# A nanobody against polyhydroxyalkanoic acid synthase

This site asks a binder to cover exposed hydrophobic side chains on helices while accommodating the charged residues and backbone groups beside them. Burying the former is generally favorable, but the latter need new partners if they lose their water. The target is polyhydroxyalkanoic acid synthase from Betaproteobacteria, possibly a single domain of it, and the binder is a 122-residue nanobody. All structures and binding effects here are computed predictions, not experimental results.

Target sequence: MSIQIRHSHNKSQEEARKLAEQVAEQMKNEFAMEYRWDGDVLNFQRPGVSGQLMLPPGEVVMDVKLGFLLSAMKPRIEGEVRKFLTQQFG

Starting nanobody: QVQLQESGGGLVQAGGSLRLSCAAAGRTSSLDVVGWFRQAPGKEREFVGTMVLDDGTTYYADSVKGRFIISRDNAKNTVYLQMNSLKPEDTAVYYCAAFRLFRRSGEPLEYWGQGTQVTVSS

Backbone model:
Amino acid sequence: MSIQIRHSHNKSQEEARKLAEQVAEQMKNEFAMEYRWDGDVLNFQRPGVSGQLMLPPGEVVMDVKLGFLLSAMKPRIEGEVRKFLTQQFG
Amino acid sequence: QVQLQESGGGLVQAGGSLRLSCAAAGRTSSLDVVGWFRQAPGKEREFVGTMVLDDGTTYYADSVKGRFIISRDNAKNTVYLQMNSLKPEDTAVYYCAAFRLFRRSGEPLEYWGQGTQVTVSS
């Protein structure tokens, strides 16, 4: 099961990368989500959840894949991810 | 800490029924989801079904839809798996598992029981 979120922003690419890492830190602190940059793509993972955060110009795009156990929580997880993106990117 | 214990497994003839229990002890109020998995010899553990503890919503694997029902008794902190119309291919060790969405200091994100054997004879 997957979630895709696109969020527009007016930040420079340098600012967007910094904000993306702040989102990743929130996910680490709140959900125990580990993350690693691979070039300009941020990969994240924990048991039952994985995904990528990408930074096309003027946007942040998140793809999140849920394992079967957490699939039932999809609306809750999507809501939390949207909250983190709004908190950082506006 | 949360401890999960499955019970209710056993030998049953094809077409029969069995009810498994997953009793939870400890700090269960922070759990978000309880689920059932099974593992047959030589196979990977597979998903059976799950219940969202907040609102009771359930989801099932296609192989068990219409035959298995997850329910709960909040007073006993117990989740049940009612297995009906059992088939030999349902033979497996059944595990209950619970997941926490939010990190809690010093606590794991997932908990597993030790499993209970279900054997369905033809």
């Amino acid at each position: 099961m997957s979630i895709q979120i696109r969020h527009s922003h007016n930040k420079s690419q340098e600012e967007a990368r910094k904000l993306a890492e702040q989102v990743a830190e929130q996910m680490k602190n709140e959900f125990a989500m580990e993350y690693r940059w691979d070039g300009d793509v941020l990969n994240f993972q924990r048991p039952g959840v994985s995904g990528q955060l990408m930074l096309p110009p003027g946007e942040v795009v998140m793809d999140v894949k849920l394992g079967f156990l957490l699939s039932a929580m999809k609306p809750r997880i999507e809501g939390e991810v949207r909250k983190f993106l709004t908190q950082q990117f506006g | 800490q949360v401890q999960l214990q499955e019970s209710g497994g056993g030998l049953v003839q094809a077409g029969g029924s069995l009810r498994l229990s997953c009793a939870a002890a400890g700090r269960t109020s922070s759990l978000d989801v309880v689920g059932w998995f099974r593992q047959a010899p030589g196979k990977e553990r597979e998903f059976v079904g799950t219940m969202v503890l907040d609102d009771g919503t359930t989801y099932y694997a296609d192989s068990v839809k219409g035959r298995f029902i997850i329910s709960r008794d909040n007073a006993k902190n117990t989740v049940y798996l009612q297995m009906n119309s059992l088939k030999p291919e349902d033979t497996a060790v059944y595990y209950c598992a619970a997941f926490r969405l939010f990190r809690r200091s010093g606590e794991p994100l997932e908990y597993w029981g030790q499993g209970t054997q279900v054997t369905v004879s033809s």

Numbering runs sequentially along each chain and follows no antibody scheme. Target residues are always labelled as such, and all others belong to the binder. Each design is made from the template, meaning the best design so far.

## CDR1, CDR2 and the CDR3 backbone contacts

The first design changes Val34 to Met in CDR1, and computed binding stays about level. Valine has no steady target contact, and methionine only grazes target Leu69. Although Leu109 gains contact with target Pro47, the mutation is not kept.

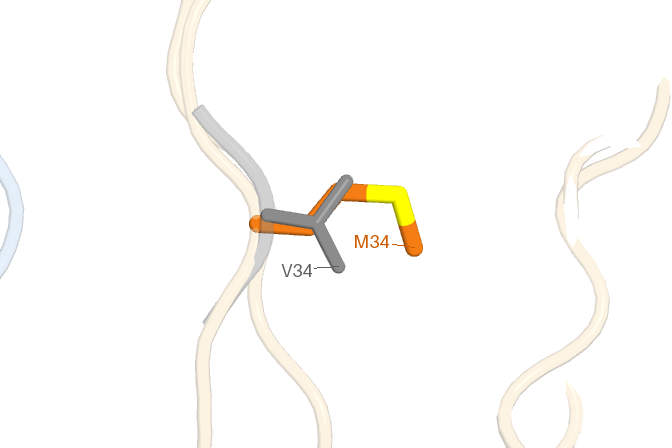
Val34 to Met, with the old side chain gray and the new one orange; target residues, blue in close-ups, are too distant to appear here. In every panel, a dashed line is a polar contact in that particular model; only those that persist from model to model count as bonds in the text.

Val33 to Tyr in CDR1, Tyr59 to Phe in CDR2 and Glu110 to Asp in CDR3 are together predicted to destabilize the complex. In the template, Val33 rests against target Met73, while the other two only brush the target. The variant has no reliable binding pose. Crowding by the larger ring at position 33 is plausible, but that mutation is not isolated.

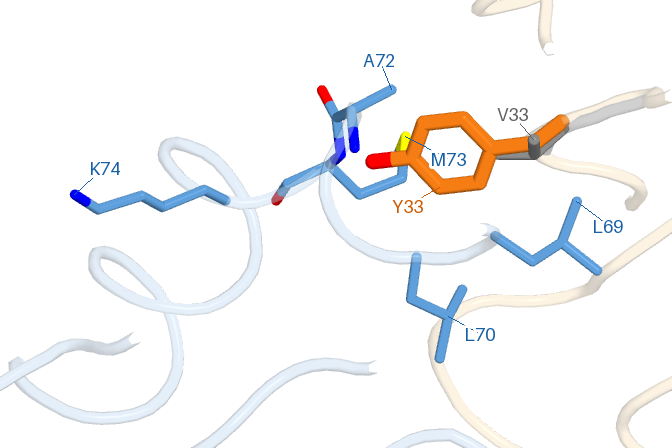
Val33 to Tyr, laid onto the template's pose, with target Leu69, Leu70, Ala72, Met73 and Lys74.

With Leu101 to Ala in CDR3, computed binding goes down. Leucine lies among target Phe31, Met73 and Ile77, and its backbone hydrogen-bonds to target Arg46. The alanine design cannot be placed with confidence, probably because a methyl group covers too little of this hydrophobic patch.

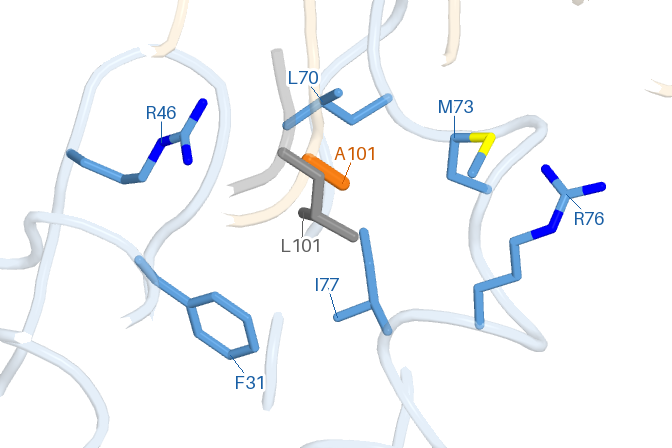
Leu101 to Ala among target Phe31, Arg46, Met73 and Ile77.

Tyr59 to Phe alone leaves computed binding essentially unchanged. Tyrosine skims target Ala72, whereas phenylalanine meets target Met1, Phe68 and Ser71. The added contacts bring no clear benefit, so the template stands. This also suggests that the earlier triple mutant's decline involves position 33 or 110.

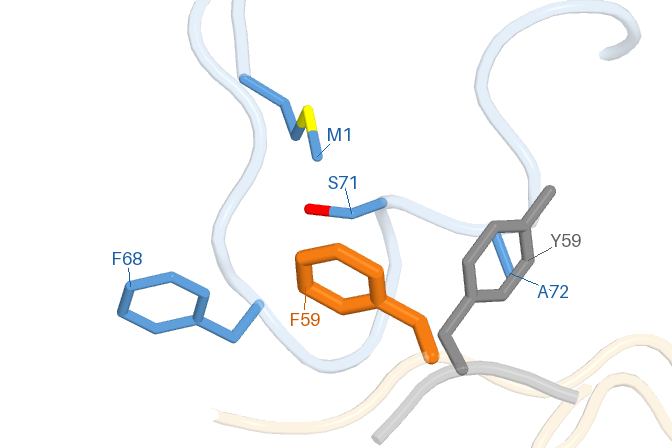
Tyr59 to Phe beside target Met1, Phe68, Ser71 and Ala72.

Pairing Asp32 to Tyr in CDR1 with Arg103 to Phe in CDR3 sends computed binding down. In the template, Asp32 touches target Met73. Arg103 hydrogen-bonds to the backbone of target Lys28, pairs backbone to backbone with target Glu30 and lies against target Ala32. Phenylalanine offers no side-chain hydrogen bond, but the new pose is uncertain and either mutation could be responsible.

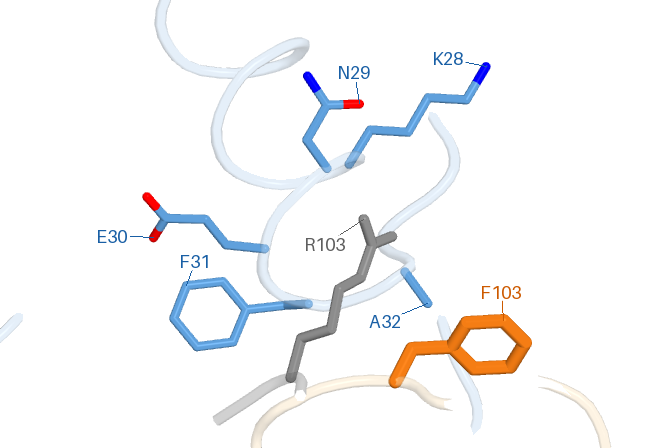
Arg103 to Phe alongside target Lys28 through Ala32.

Three CDR1 mutations, Asp32 to Asn, Val33 to Tyr and Gly35 to Ile, are predicted to destabilize the complex. Asp32 and Val33 both contact target Met73 beforehand, while Gly35 has no steady partner on the target. No dependable pose emerges. Added bulk at positions 33 and 35 may crowd the interface or the nanobody itself.

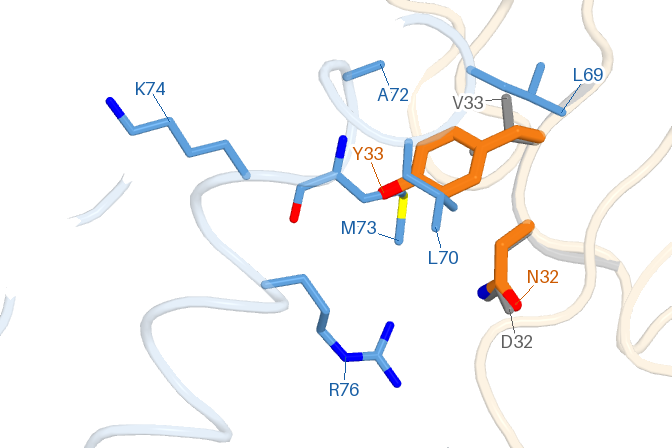
Val33 to Tyr and Asp32 to Asn, laid onto the template's pose, near target Leu69, Leu70, Met73 and Arg76.

## CDR3 and CDR1 around target Arg46 and Met73

When Phe99 to Tyr accompanies Leu101 to Val in CDR3, computed binding holds roughly steady. Tyr99 keeps the contact with target Leu69, adds packing against target Leu70 and Arg46, and hydrogen-bonds to that arginine and the backbone of target Pro47. Val101 retains its backbone bond and its contacts with target Phe31 and Met73, but loses target Ile77. Gains and losses may cancel, and neither mutation is kept.

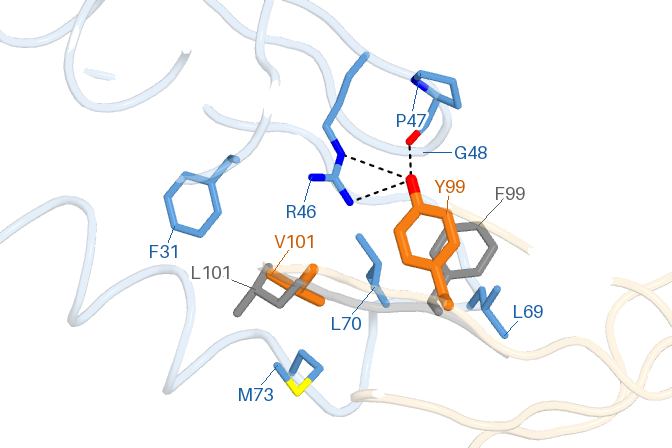
Leu101 to Val and Phe99 to Tyr with target Phe31, Arg46, Pro47, Leu69, Leu70 and Met73.

Val33 to Ala in CDR1, combined with Arg100 to Ser in CDR3, brings computed binding down. The binder's placement becomes unreliable. Arg100 bonds to target Arg46 through its backbone, which serine also has, so reduced packing of position 33 against target Met73 is the likelier cause, though unproven.

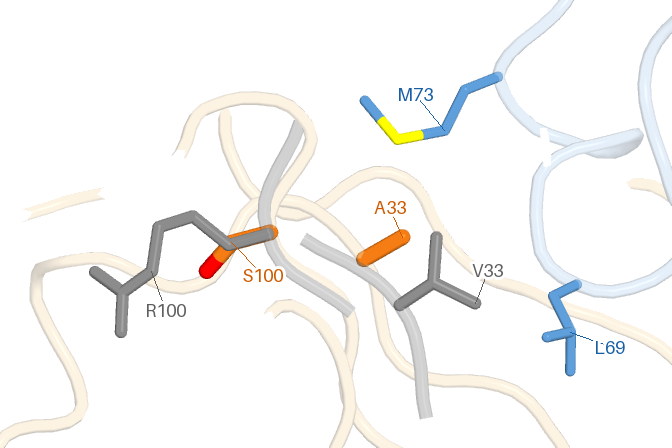
Val33 to Ala and Arg100 to Ser, with target Leu69 and Met73.

The design carrying Val34 to Ile, Gly35 to Ala and Leu109 to Ala is predicted to destabilize the complex. Of the original residues, only Leu109 in CDR3 has steady contacts, with target Ala32 and Arg46. Without a trustworthy new pose, lost packing there cannot be separated from strain in CDR1.

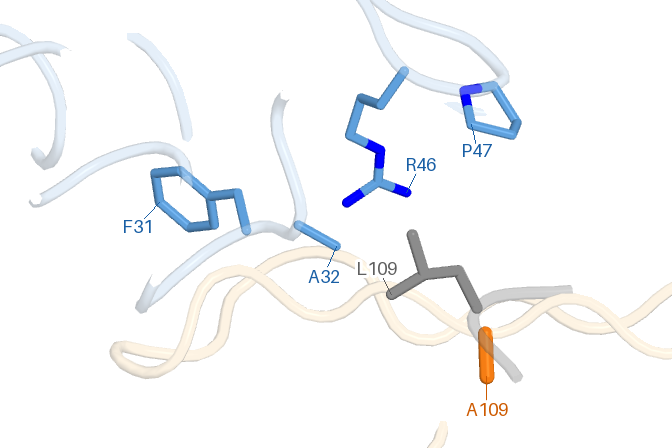
Leu109 to Ala, laid onto the template's pose, near target Phe31, Ala32, Arg46 and Pro47.

After Asp32 to Pro, computed binding goes down. Aspartate sits against target Met73, and the proline design finds no convincing pose. Proline restricts the backbone and removes an amide hydrogen, so it may distort CDR1. The starting nanobody is still the template.

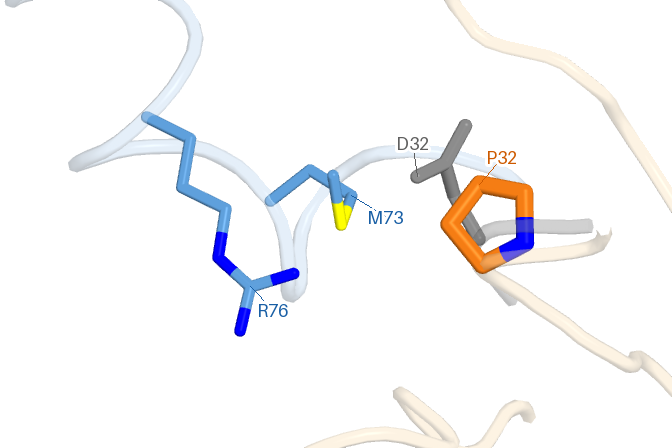
Asp32 to Pro beside target Met73 and Arg76.

## CDR3 between target Phe31 and Pro47

Phe102 to Tyr in CDR3 is predicted to stabilize the complex, and this design becomes the template. The ring stays against target Phe31 and Arg76 but loses contact with target Glu80, while Leu109 gains target Pro47. A hydroxyl may suit this partly charged rim, but no new hydrogen bond appears, and the contacts do not clearly explain the gain.

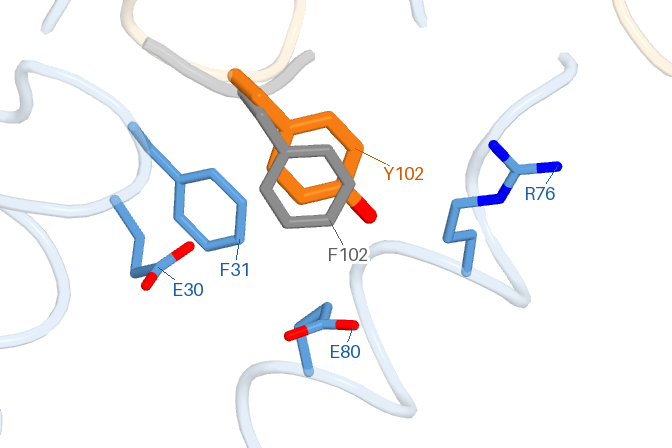
Phe102 to Tyr with target Glu30, Phe31, Arg76 and Glu80.

With Tyr59 to Gly and Phe99 to Asp, computed binding goes up, and both mutations enter the template. Glycine gives up the contacts that Tyr59 makes at this stage with target Met1 and Ser71. Asp99 keeps target Leu69, reaches target Leu70 and forms a salt bridge with target Arg46. Elsewhere, Val33, Phe37 and Glu110 gain contacts with target Leu70, Phe68 and Leu69, respectively. Charge pairing may help, or the smaller side chains may let the surfaces settle together, but neither mutation can take sole credit.

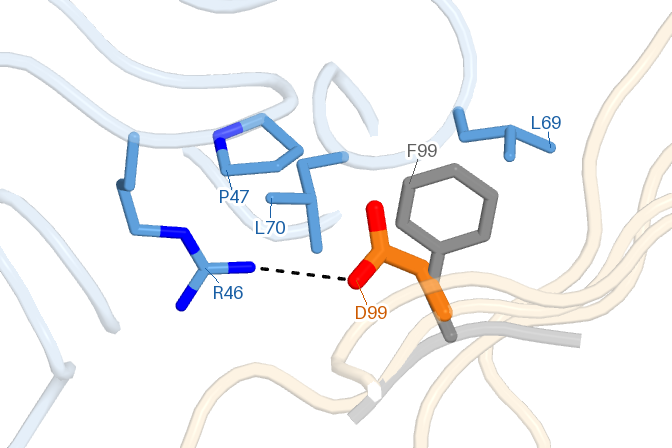
Phe99 to Asp among target Arg46, Pro47, Leu69 and Leu70.

Arg103 to Lys with Leu109 to Gly makes little difference to computed binding. Lysine preserves the backbone pairing with target Glu30 and the contact with target Ala32, and adds target Asn29. Glycine loses nearly all of leucine's packing against target Ala32, Arg46 and Pro47, and Glu110 leaves target Leu69. Pro108 picks up target Ala32, perhaps compensating. The template stays as it is.

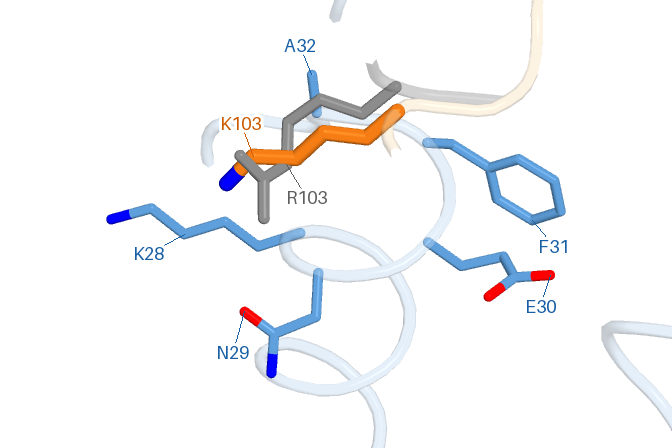
Arg103 to Lys alongside target Lys28 through Ala32.

Val34 to Met, Asp99 to Leu and Arg100 to Ser are together predicted to stabilize the complex, and all are carried forward. Leu99 trades the salt bridge for contact with target Pro47 while keeping target Leu69 and Leu70. Ser100 maintains the backbone bond to target Arg46, and position 34 grazes target Leu69 before and after. The gain comes even though Asp32 loses target Met73 and Leu101 loses target Phe31 and Ile77. Leucine plausibly suits its nonpolar neighbors and avoids the cost of burying a charge, although its effect is not isolated.

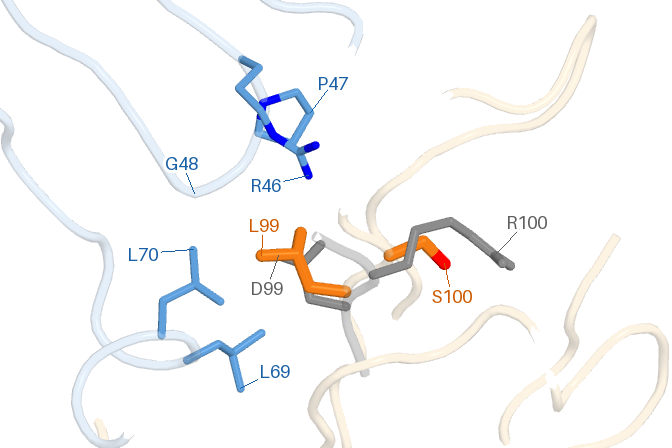
Asp99 to Leu and Arg100 to Ser with target Arg46, Pro47, Gly48, Leu69 and Leu70.

Reverting Met34 to Val and Tyr102 to Phe leaves computed binding about where it is, and the template is retained. Either residue at 34 only brushes target Leu69, and either ring at 102 lies against target Glu30 and Phe31. Ala97 loses its contact with target Leu69. Unless the reversions offset each other, neither methionine nor the tyrosine hydroxyl matters much in this background.

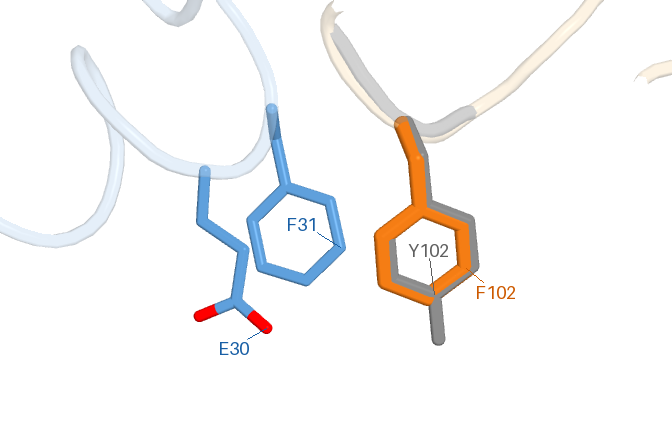
Tyr102 to Phe beside target Glu30 and Phe31.

## The helical face around target Leu69

Val33 to Arg, Gly59 to Arg and Glu110 to Trp drive computed binding sharply down. In the template, Val33 nestles among target Leu69, Leu70 and Met73, while Gly59 and Glu110 only skim target Ala72 and Pro47, respectively. The variant cannot be positioned reliably. A long, charged side chain seems poorly suited to the hydrophobic setting of position 33, but all three mutations add bulk and any could contribute.

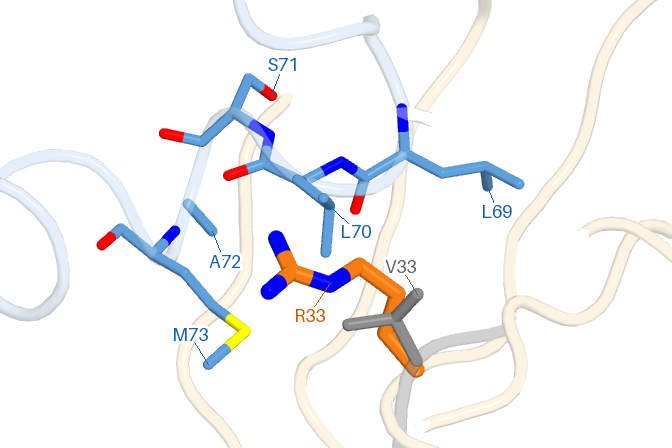
Val33 to Arg, laid onto the template's pose, against target Leu69 through Met73.

## The interface as a whole

The best design is the template produced by Val34 to Met, Asp99 to Leu and Arg100 to Ser. It differs from the start in carrying Met34, Gly59, Leu99, Ser100 and Tyr102. Its computed binding is far higher, and its interface is predicted with confidence.

Final nanobody: QVQLQESGGGLVQAGGSLRLSCAAAGRTSSLDVMGWFRQAPGKEREFVGTMVLDDGTTGYADSVKGRFIISRDNAKNTVYLQMNSLKPEDTAVYYCAALSLYRRSGEPLEYWGQGTQVTVSS

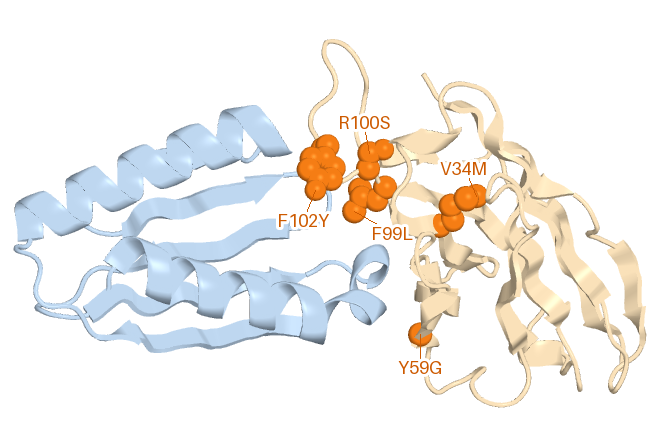
The final complex, with the target pale blue, the binder pale orange and side chains that differ from the start as orange spheres.

The predictions favor hydrophobic cover for target Phe68, Leu69, Leu70 and Met73, supplied by Val33, Val52, Ala97, Leu99, Leu101 and the framework residues Phe37 and Phe47. Valine is favored at 33, where every replacement accompanies a decline, though always alongside other mutations. Position 101 appears to need more than a methyl group, with leucine or possibly valine serving. Position 99 accepts varied chemistry, and the best combination uses leucine with no salt bridge there. At 102, either tyrosine or phenylalanine covers target Phe31.

Around this core, the predictions favor keeping the backbone bonds from positions 100 and 101 to target Arg46, and from 103 to target Glu30. Serine suffices at 100, and arginine or lysine fits at 103. Thr50 bonds to the backbone of target Leu69 and Asp54 forms a salt bridge with target Arg76, though neither is tested by mutation. Positions 34, 59 and 109 show some latitude. The changes to avoid, on these predictions, are proline at 32, alanine at 101, and combinations that shrink, enlarge or charge position 33 or add bulk at 35.